A binder for human protein NATD1 faces a surface of mixed chemistry. At this site, aliphatic and aromatic side chains lie among acids, bases and exposed backbone groups, so a partner must cover nonpolar surface while compensating the polar groups it deprives of water.

The target sequence is MAHSAAAVPLGALEQGCPIRVEHDRRRRQFTVRLNGCHDRAVLLYEYVGKRIVDLQHTEVPDAYRGRGIAKHLAKAALDFVVEEDLKAHLTCWYIQKYVKENPLPQYLERLQP

The starting minibinder, of 94 residues, is GRIRIRASPFEEDGVRLLFIRVYQRRDVSEREADRIQRRLERLAEASELPDEELRERARFRRIRRSGPEPGRLLFRFVIPDSREAYEEVVRAVQ

Computed backbone of the complex, before any changes:
């Protein structure tokens, strides 16, 4: 059992990595790169009509849950819908939850059943 | 049943369409999912859609998921908004 005189807290090593959402329009996904870019969280969408998207699936690795990553992905996706003046189906359960918790008029008016 | 269908109507270029999402209520075996997939793929490919861009975007897709979501979406595709087309989807998942 060897300890340095001061142990570096695990959280301090990761605090320099702000949550940054990237939007890959070609792959139709939003991503957050995690811990050295080896891990990532994603939100996938597809077009259903010319101006209608389906926000389909959100995936966050278990080790990174509880850090607000899925919230950042959902917000980015819904902001994209608003900015592009699209309509959206919400297949992804998490995004449905996000909208219930954040019922902004600009989101709600663009939702399809 | 083990399968739930959600159909959402929409309109594109004056044509009425249905966005179909197929969910499992509980685990469906890979063999059963493959059987359902083949039937739905044939139906979706046979469906007449109004333009090539929509056909490309509306391509049948099998969803293979992992993650925190409780839902179990298996398939998504678009068909014409007709009773006959919808009833064929219902039959294909049985």
């Amino acid at each position: 059992m060897a300890h340095s005189a001061a142990a570096v807290p695990l959280g301090a090593l990761e605090q320099g990595c702000p949550i940054r959402v990237e939007h890959d329009r070609r792959r139709r996904q939003f991503t957050v790169r995690l811990n050295g870019c080896h891990d990532r969280a994603v939100l996938l969408y597809e077009y259903v009509g010319k101006r209608i998207v389906d926000l389909q699936h959100t995936e966050v690795p278990d080790a990174y849950r509880g850090r607000g990553i899925a919230k950042h992905l959902a917000k980015a996706a819904l902001d994209f819908v608003v900015e592009e003046d699209l309509k959206a189906h919400l297949t992804c359960w998490y995004i449905q939850k996000y909208v219930k918790e954040n019922p902004l008029p600009q989101y709600l008016e663009r939702l399809q059943p | 049943g083990r399968i739930r269908i959600r159909a959402s109507p929409f309109e594109e270029d004056g044509v009425r369409l249905l966005f179909i999402r197929v969910y499992q209520r509980r685990d469906v075996s890979e063999r059963e999912a493959d059987r359902i997939q083949r039937r739905l793929e044939r139906l979706a490919e046979a469906s007449e859609l109004p333009d090539e861009e929509l056909r490309e975007r509306a391509r049948f897709r099998r969803i293979r998921r992992s993650g925190p979501e409780p839902g179990r979406l298996l398939f998504r595709f678009v068909i014409p908004d007709s009773r006959e087309a919808y009833e064929e989807v219902v039959r294909a998942v049985q």

All structures here are computed, and each effect on binding reflects a prediction model's judgment of the interface, not a measurement.

At the start, the binder's F10 and F19 rest on target V48, while its E12, D13, D51 and R57 gather around target K50. Its R21 reaches target T91, and its R65 meets target H57. Every mutation below is in the binder, and each design is built on the running best, initially this starting sequence.

The first design combines R57M/G67H/P68Q. R57, in helix 2, lies against target Y47 and K50, while the two loop residues have no lasting partner. Predicted binding is essentially unchanged, and the start remains the running best. Methionine covers the same two target residues, suggesting that this packing does not need arginine's charge.

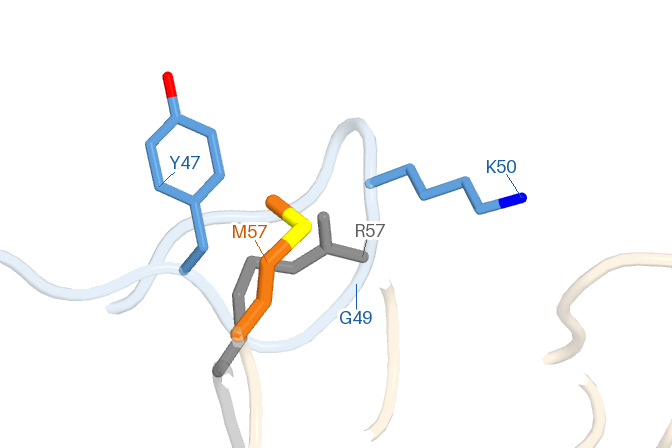
R57M beside target Y47, G49 and K50, with the old side chain gray, the new one orange and target residues blue. Only one of the repeated predictions is pictured each time, with dashes for its possible hydrogen bonds; the text goes by what most predictions agree on, which may be fewer bonds.

In S8T/R65Y/P68D, the strand 1 serine being replaced hydrogen-bonds to the backbone of target P113, the strand 3 arginine bonds to and lies against target H57, and the proline is free. The design draws level in silico and is set aside. The model cannot place it reliably, so its contacts offer no explanation.

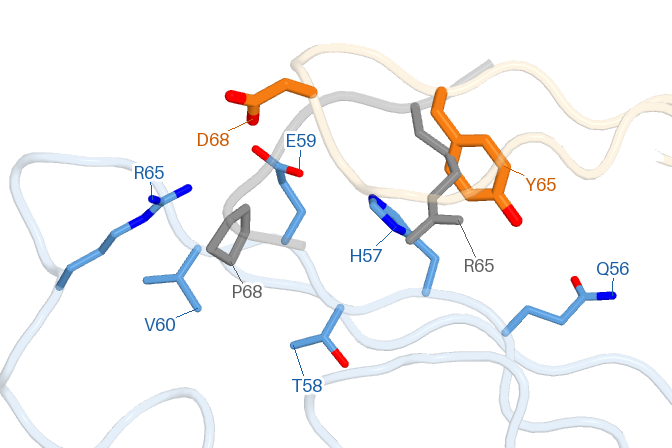
R65Y and P68D with target Q56, H57, T58, E59, V60 and the target's own R65.

I3L/A33I alters a loop residue and a helix 1 residue, neither in steady contact with NATD1. It comes out slightly behind in the prediction and is dropped. Its pose is uncertain, and an effect on the binder's own fold is only a possibility.

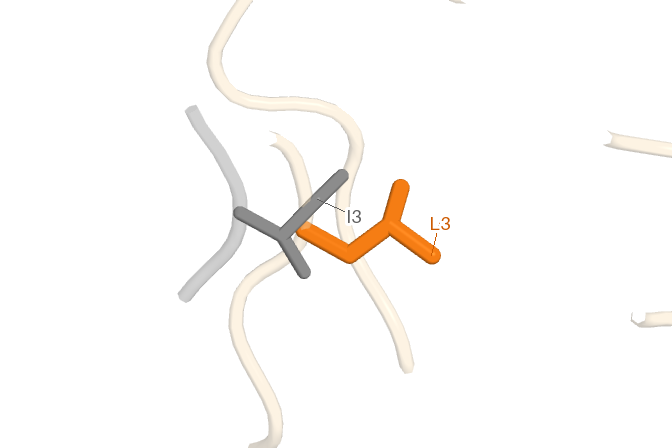
I3L, with no target residue near enough to draw.

R26P/R65Y pairs a mutation in a noncontacting loop with replacement of the arginine at target H57. This design outperforms the start in silico and becomes the running best. Y65 lies against the histidine without the former hydrogen bond. An aromatic ring may suit that neighbor, or proline may stiffen the loop, but neither mutation is isolated, and R65Y brings no net gain in its earlier combination.

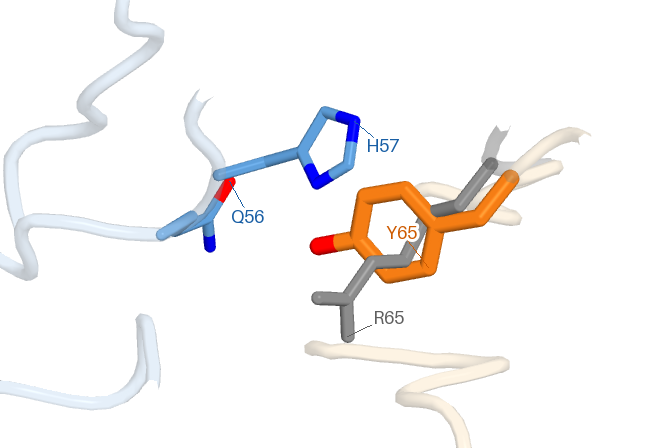
R65Y next to target Q56 and H57.

Next comes S8K/R21P/R57K. In the running best, S8 grazes target H89 and P113, R21 in strand 2 bonds to target D54 and T91, and R57 meets target Y47 and K50. The mutations are predicted to diminish binding and are discarded. No dependable pose emerges. Proline removes the arginine's polar contacts and a backbone NH useful to a strand, making it a plausible, unproven cause.

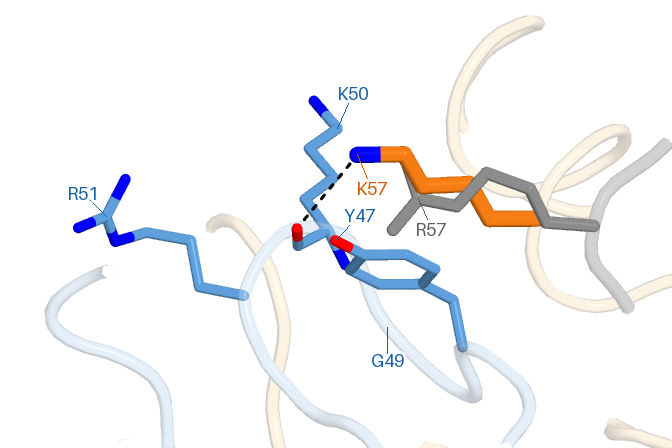
R57K with target Y47, G49, K50 and R51.

R6I/R57V replaces two arginines, one in strand 1 that brushes target P113 and one that lies along target Y47 and K50, bonding to the lysine's backbone. The prediction hardly moves, and the running best stands. I6 has no partner and V57 keeps only target Y47, although a new salt bridge from binder E53 to target K50 may compensate.

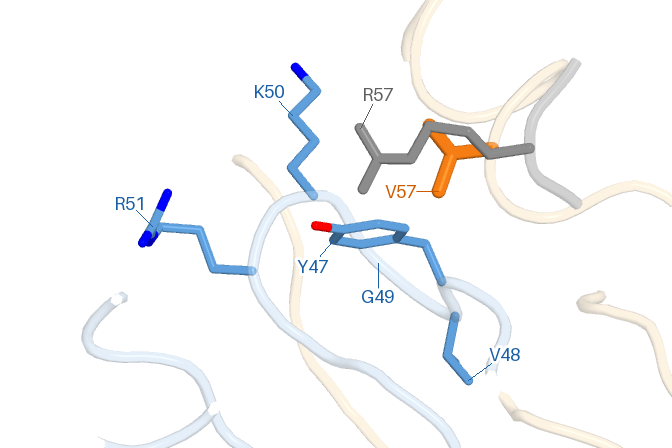
R57V alongside the target stretch from Y47 to R51.

F10Y/R76L changes the strand 1 ring that covers target V48 and I52, plus a strand 4 arginine bonded to the backbone of target Y47. It comes out slightly ahead in the prediction, and both mutations carry forward. Y10 stays on target I52 and hydrogen-bonds to the backbone of target V48, while L76 skims target D54 and Q56. The added hydroxyl may help, though its share is unknown.

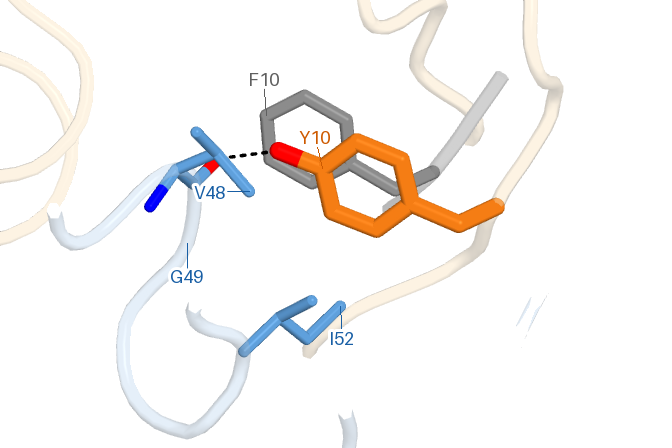
F10Y with target V48, G49 and I52.

E12A/F19M acts on strands 1 and 2. E12 lies against target G49, K50 and I52 and bonds to the backbone of target K50 and R51, while F19 spans target V48, D54 and H89. The design underperforms by a wide margin in silico and is rejected. It has no trustworthy pose. Alanine cannot make glutamate's side-chain bonds and methionine lacks a flat ring, so either loss could be responsible.

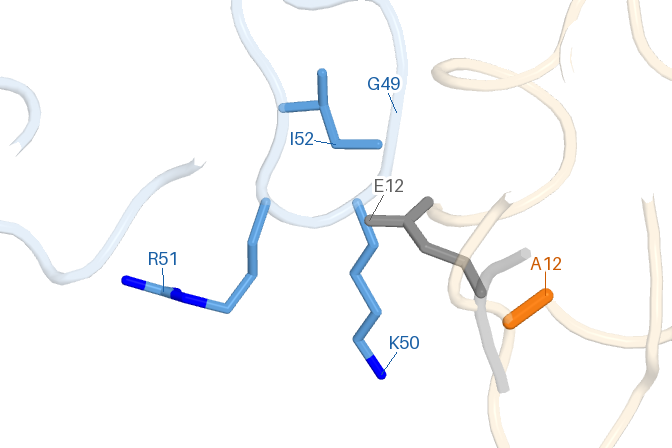
E12A with target G49, K50, R51 and I52.

R21K/D51E/G67E involves the arginine bonded to target T91, a loop aspartate paired with target K50, and a glycine at the fringe of target W93. It comes out behind in the prediction and is not kept. The pose shifts: E51 preserves the salt bridge, but K21 only brushes target H89 and P113, and E67 finds no partner. Conserving charge may not be enough to conserve bonding geometry.

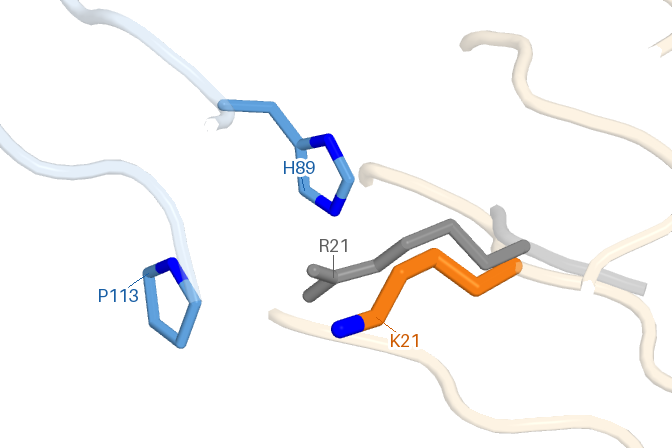
R21K near target H89 and P113, with the old binder laid onto the new pose.

E12I/A58N/S66K exchanges the backbone-bonding glutamate and two loop residues, A58 at the edge of target V48 and S66 bonded to target H57. Predicted binding is greatly diminished, so the running best stays. The binder cannot be placed with confidence. As with alanine, position 12 loses its polar tip, a suggestive parallel despite the accompanying mutations.

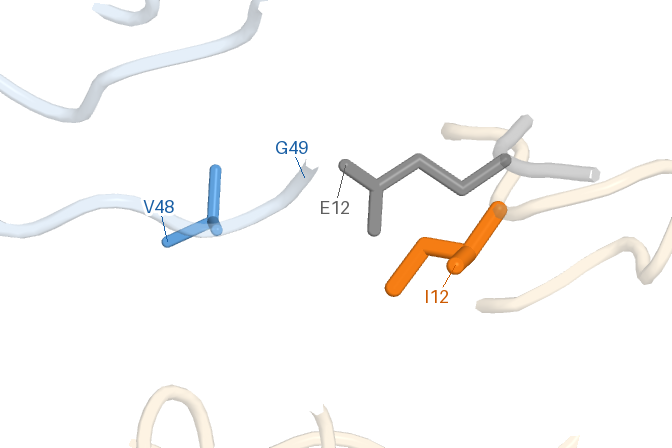
E12I with target V48 and G49, the old binder superimposed on the new pose.

S66R/P68D stays within one loop, where the serine bonds to target H57 and the proline now rests on target W93. The result is a tie in silico, and neither mutation is retained. R66 forms a salt bridge with target E59, and D68 still meets the tryptophan. Contacts lost elsewhere, including some made by binder E12, may offset the new ion pair.

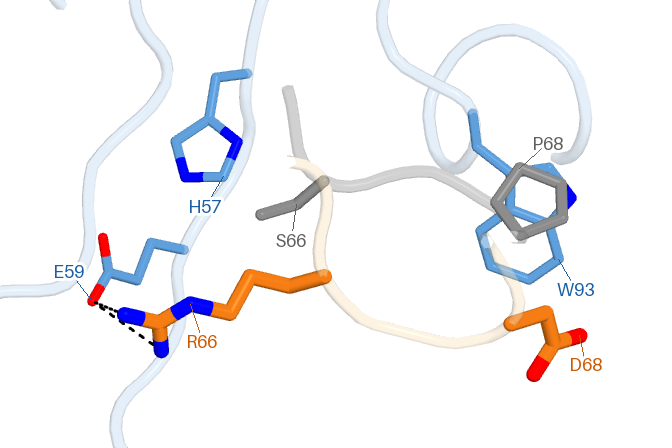
S66R and P68D with target H57, E59 and W93.

R6M/E12Q/E53D changes the arginine near target P113 and two glutamates that touch target K50, the second from helix 2. The design matches the running best in the prediction without replacing it. M6 and D53 make no steady contact, but Q12 still lies on target G49 and K50 and bonds to the lysine's backbone. Position 12 therefore seems to need hydrogen bonding more than charge.

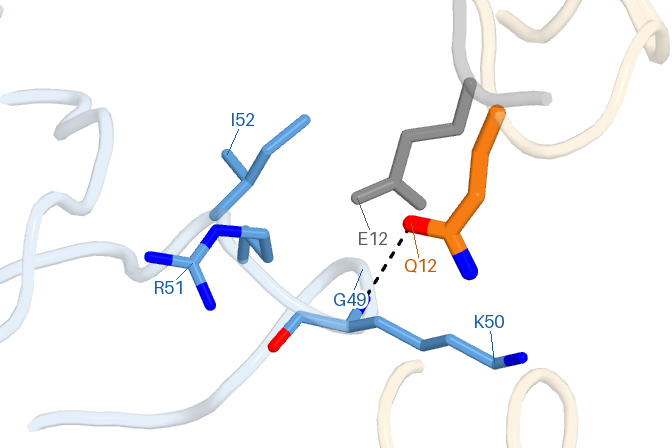
E12Q beside target G49, K50, R51 and I52.

E12Q/F19R/R21W joins that glutamine to two strand 2 mutations, replacing the ring over target V48, D54 and H89 and the arginine at target T91. It underperforms in silico and is abandoned. The binder adopts a different pose, with R19 on target T91, W21 on target H57 and T91, and Q12 disengaged. Since glutamine is tolerated in the preceding design, the strand 2 mutations are the likelier cause.

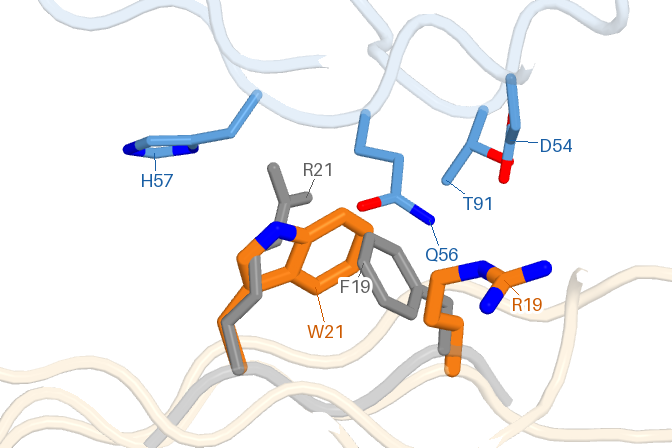
R21W and F19R with target D54, Q56, H57 and T91, the old binder overlaid on the new pose.

Y10F/L74Y removes the hydroxyl bonded to the backbone of target V48 and enlarges a strand 4 leucine that just reaches target T91. The pair is predicted to diminish binding and is left behind. F10 covers target V48, G49 and I52, and Y74 hydrogen-bonds to target Q56. That gain may not repay the backbone bonds lost by binder positions 10 and 12.

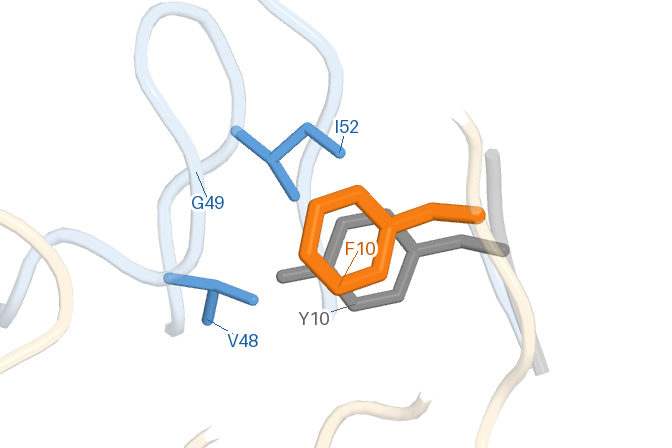
Y10F with target V48, G49 and I52.

I63L is a single mutation in strand 3, where isoleucine leans on target Q56. It is predicted to boost binding and gives the new running best. Leucine touches the same glutamine, and binder Y10 gains packing against target V48. The credit here belongs to one mutation, and moving the side chain's branch away from the backbone probably allows a better fit.

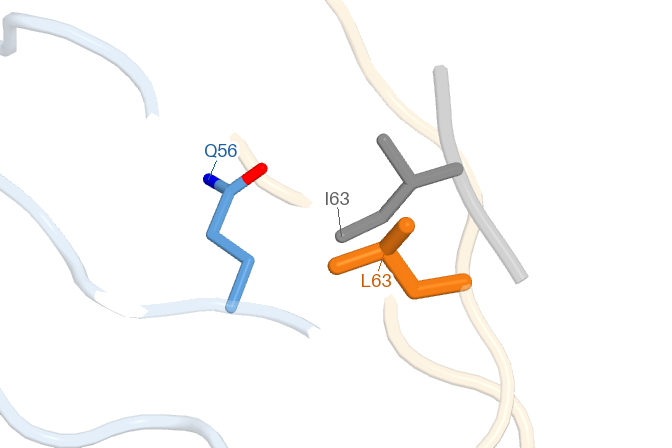
I63L against target Q56.

R6E/Y10F/L63I reverses a charge near target P113, removes the hydroxyl at target V48, and restores isoleucine beside target Q56. The design comes out behind in the prediction and is not adopted. E6 has no partner, F10 keeps its packing without the hydrogen bond, and I63 merely grazes target Q56 and T91. This agrees with a preference for leucine, though the other mutations may contribute.

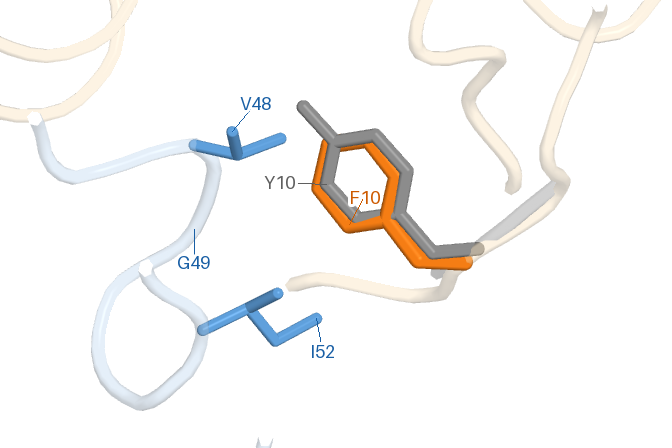
Y10F among target V48, G49 and I52.

S8D/Y10F/S66D replaces the serine bonded to the backbone of target P113, the same tyrosine, and a serine now only loosely touching target H57, T58 and C92. It slightly outperforms the running best in silico and takes its place. D8 lies against target H89, F10 covers target V48 and I52, and D66 brushes target W93. Binder R6 takes over the bond to target P113. The hydroxyl at position 10 appears dispensable here, perhaps because these new contacts compensate.

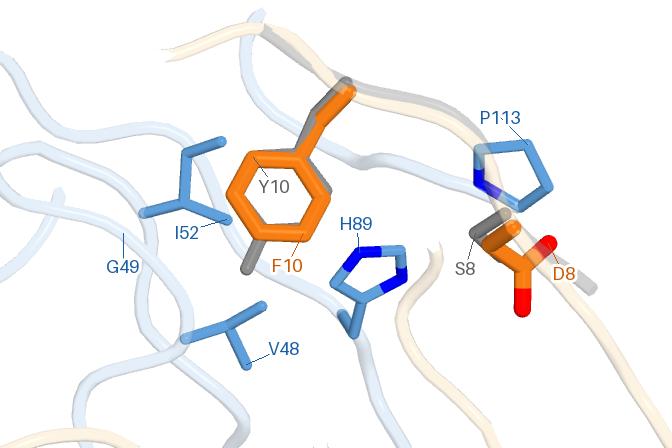
Y10F and S8D with target V48, G49, I52, H89 and P113.

D8Y/P68D substitutes the aspartate on target H89 and the proline on target W93. In silico it underperforms, leaving the running best in place. Y8 reaches target H89 and P113, but binder R6 loses its bond to the latter. D68 disengages, and binder D66 bonds to target W93 while approaching the like charge of target E59. The lost contacts or this repulsion could explain the decline.

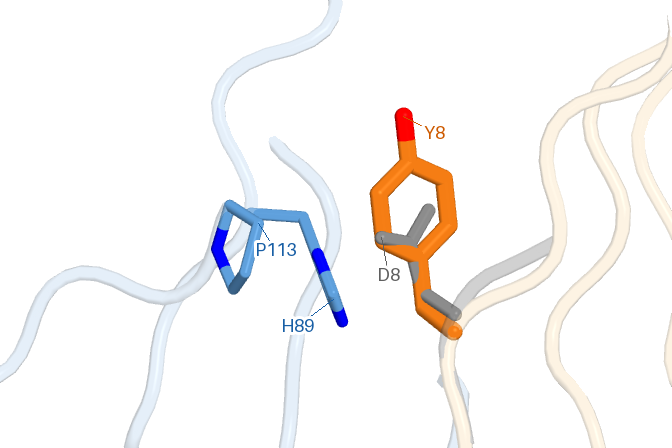
D8Y beside target H89 and P113.

D8S/L76S changes that aspartate at target H89 and the leucine that skims target D54, Q56 and T91. Predicted binding holds about steady, and the mutations are not taken up. S8 touches target H89 and P113 only lightly, while S76 hydrogen-bonds to target Q56, possibly an even exchange.

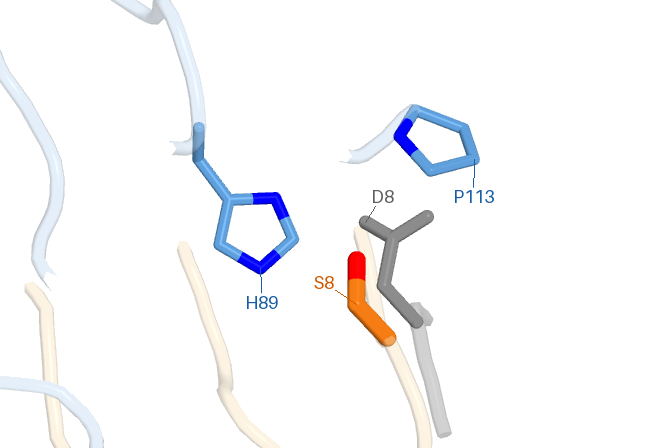
D8S near target H89 and P113.

The best design overall carries S8D/R26P/I63L/R65Y/S66D/R76L. It comes out far ahead of the start in the prediction, with an interface modelled at moderate confidence.

Its sequence is GRIRIRADPFEEDGVRLLFIRVYQRPDVSEREADRIQRRLERLAEASELPDEELRERARFRRLRYDGPEPGRLLFLFVIPDSREAYEEVVRAVQ

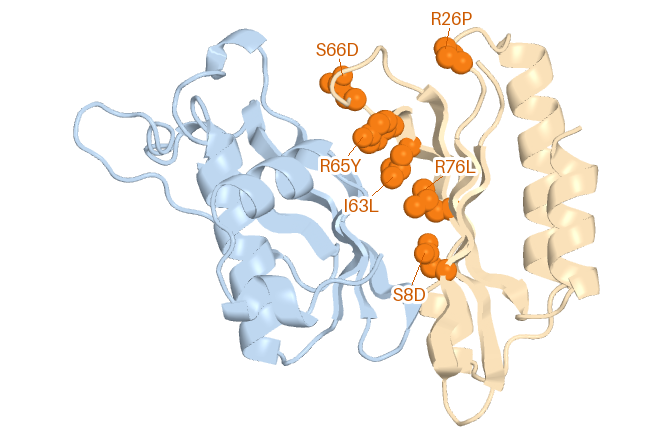
The whole final complex, with the target pale blue, the binder pale orange and side chains that differ from the start as orange spheres.

The predictions favor a binder that covers target V48 and I52 and hydrogen-bonds to the backbone between them. That means an aromatic ring at binder position 10, either phenylalanine or tyrosine, retention of F19, and glutamate or glutamine at position 12. Binder D13 and D51 supply acids for target K50, and binder R21 supplies hydrogen bonds to target T91 and P113.

Farther along the site, the clearest predicted preference is leucine over isoleucine at binder position 63, against target Q56. Binder Y65 and P68 cover target W93 in the final model, and binder D8 meets target H89, though their support comes only from combined mutations. Binder position 57 appears to tolerate nonpolar replacements. The predictions disfavor designs that put a nonpolar side chain at position 12 or replace F19 or R21, and they do not reliably reward an added salt bridge or hydrogen bond when existing contacts are lost in exchange.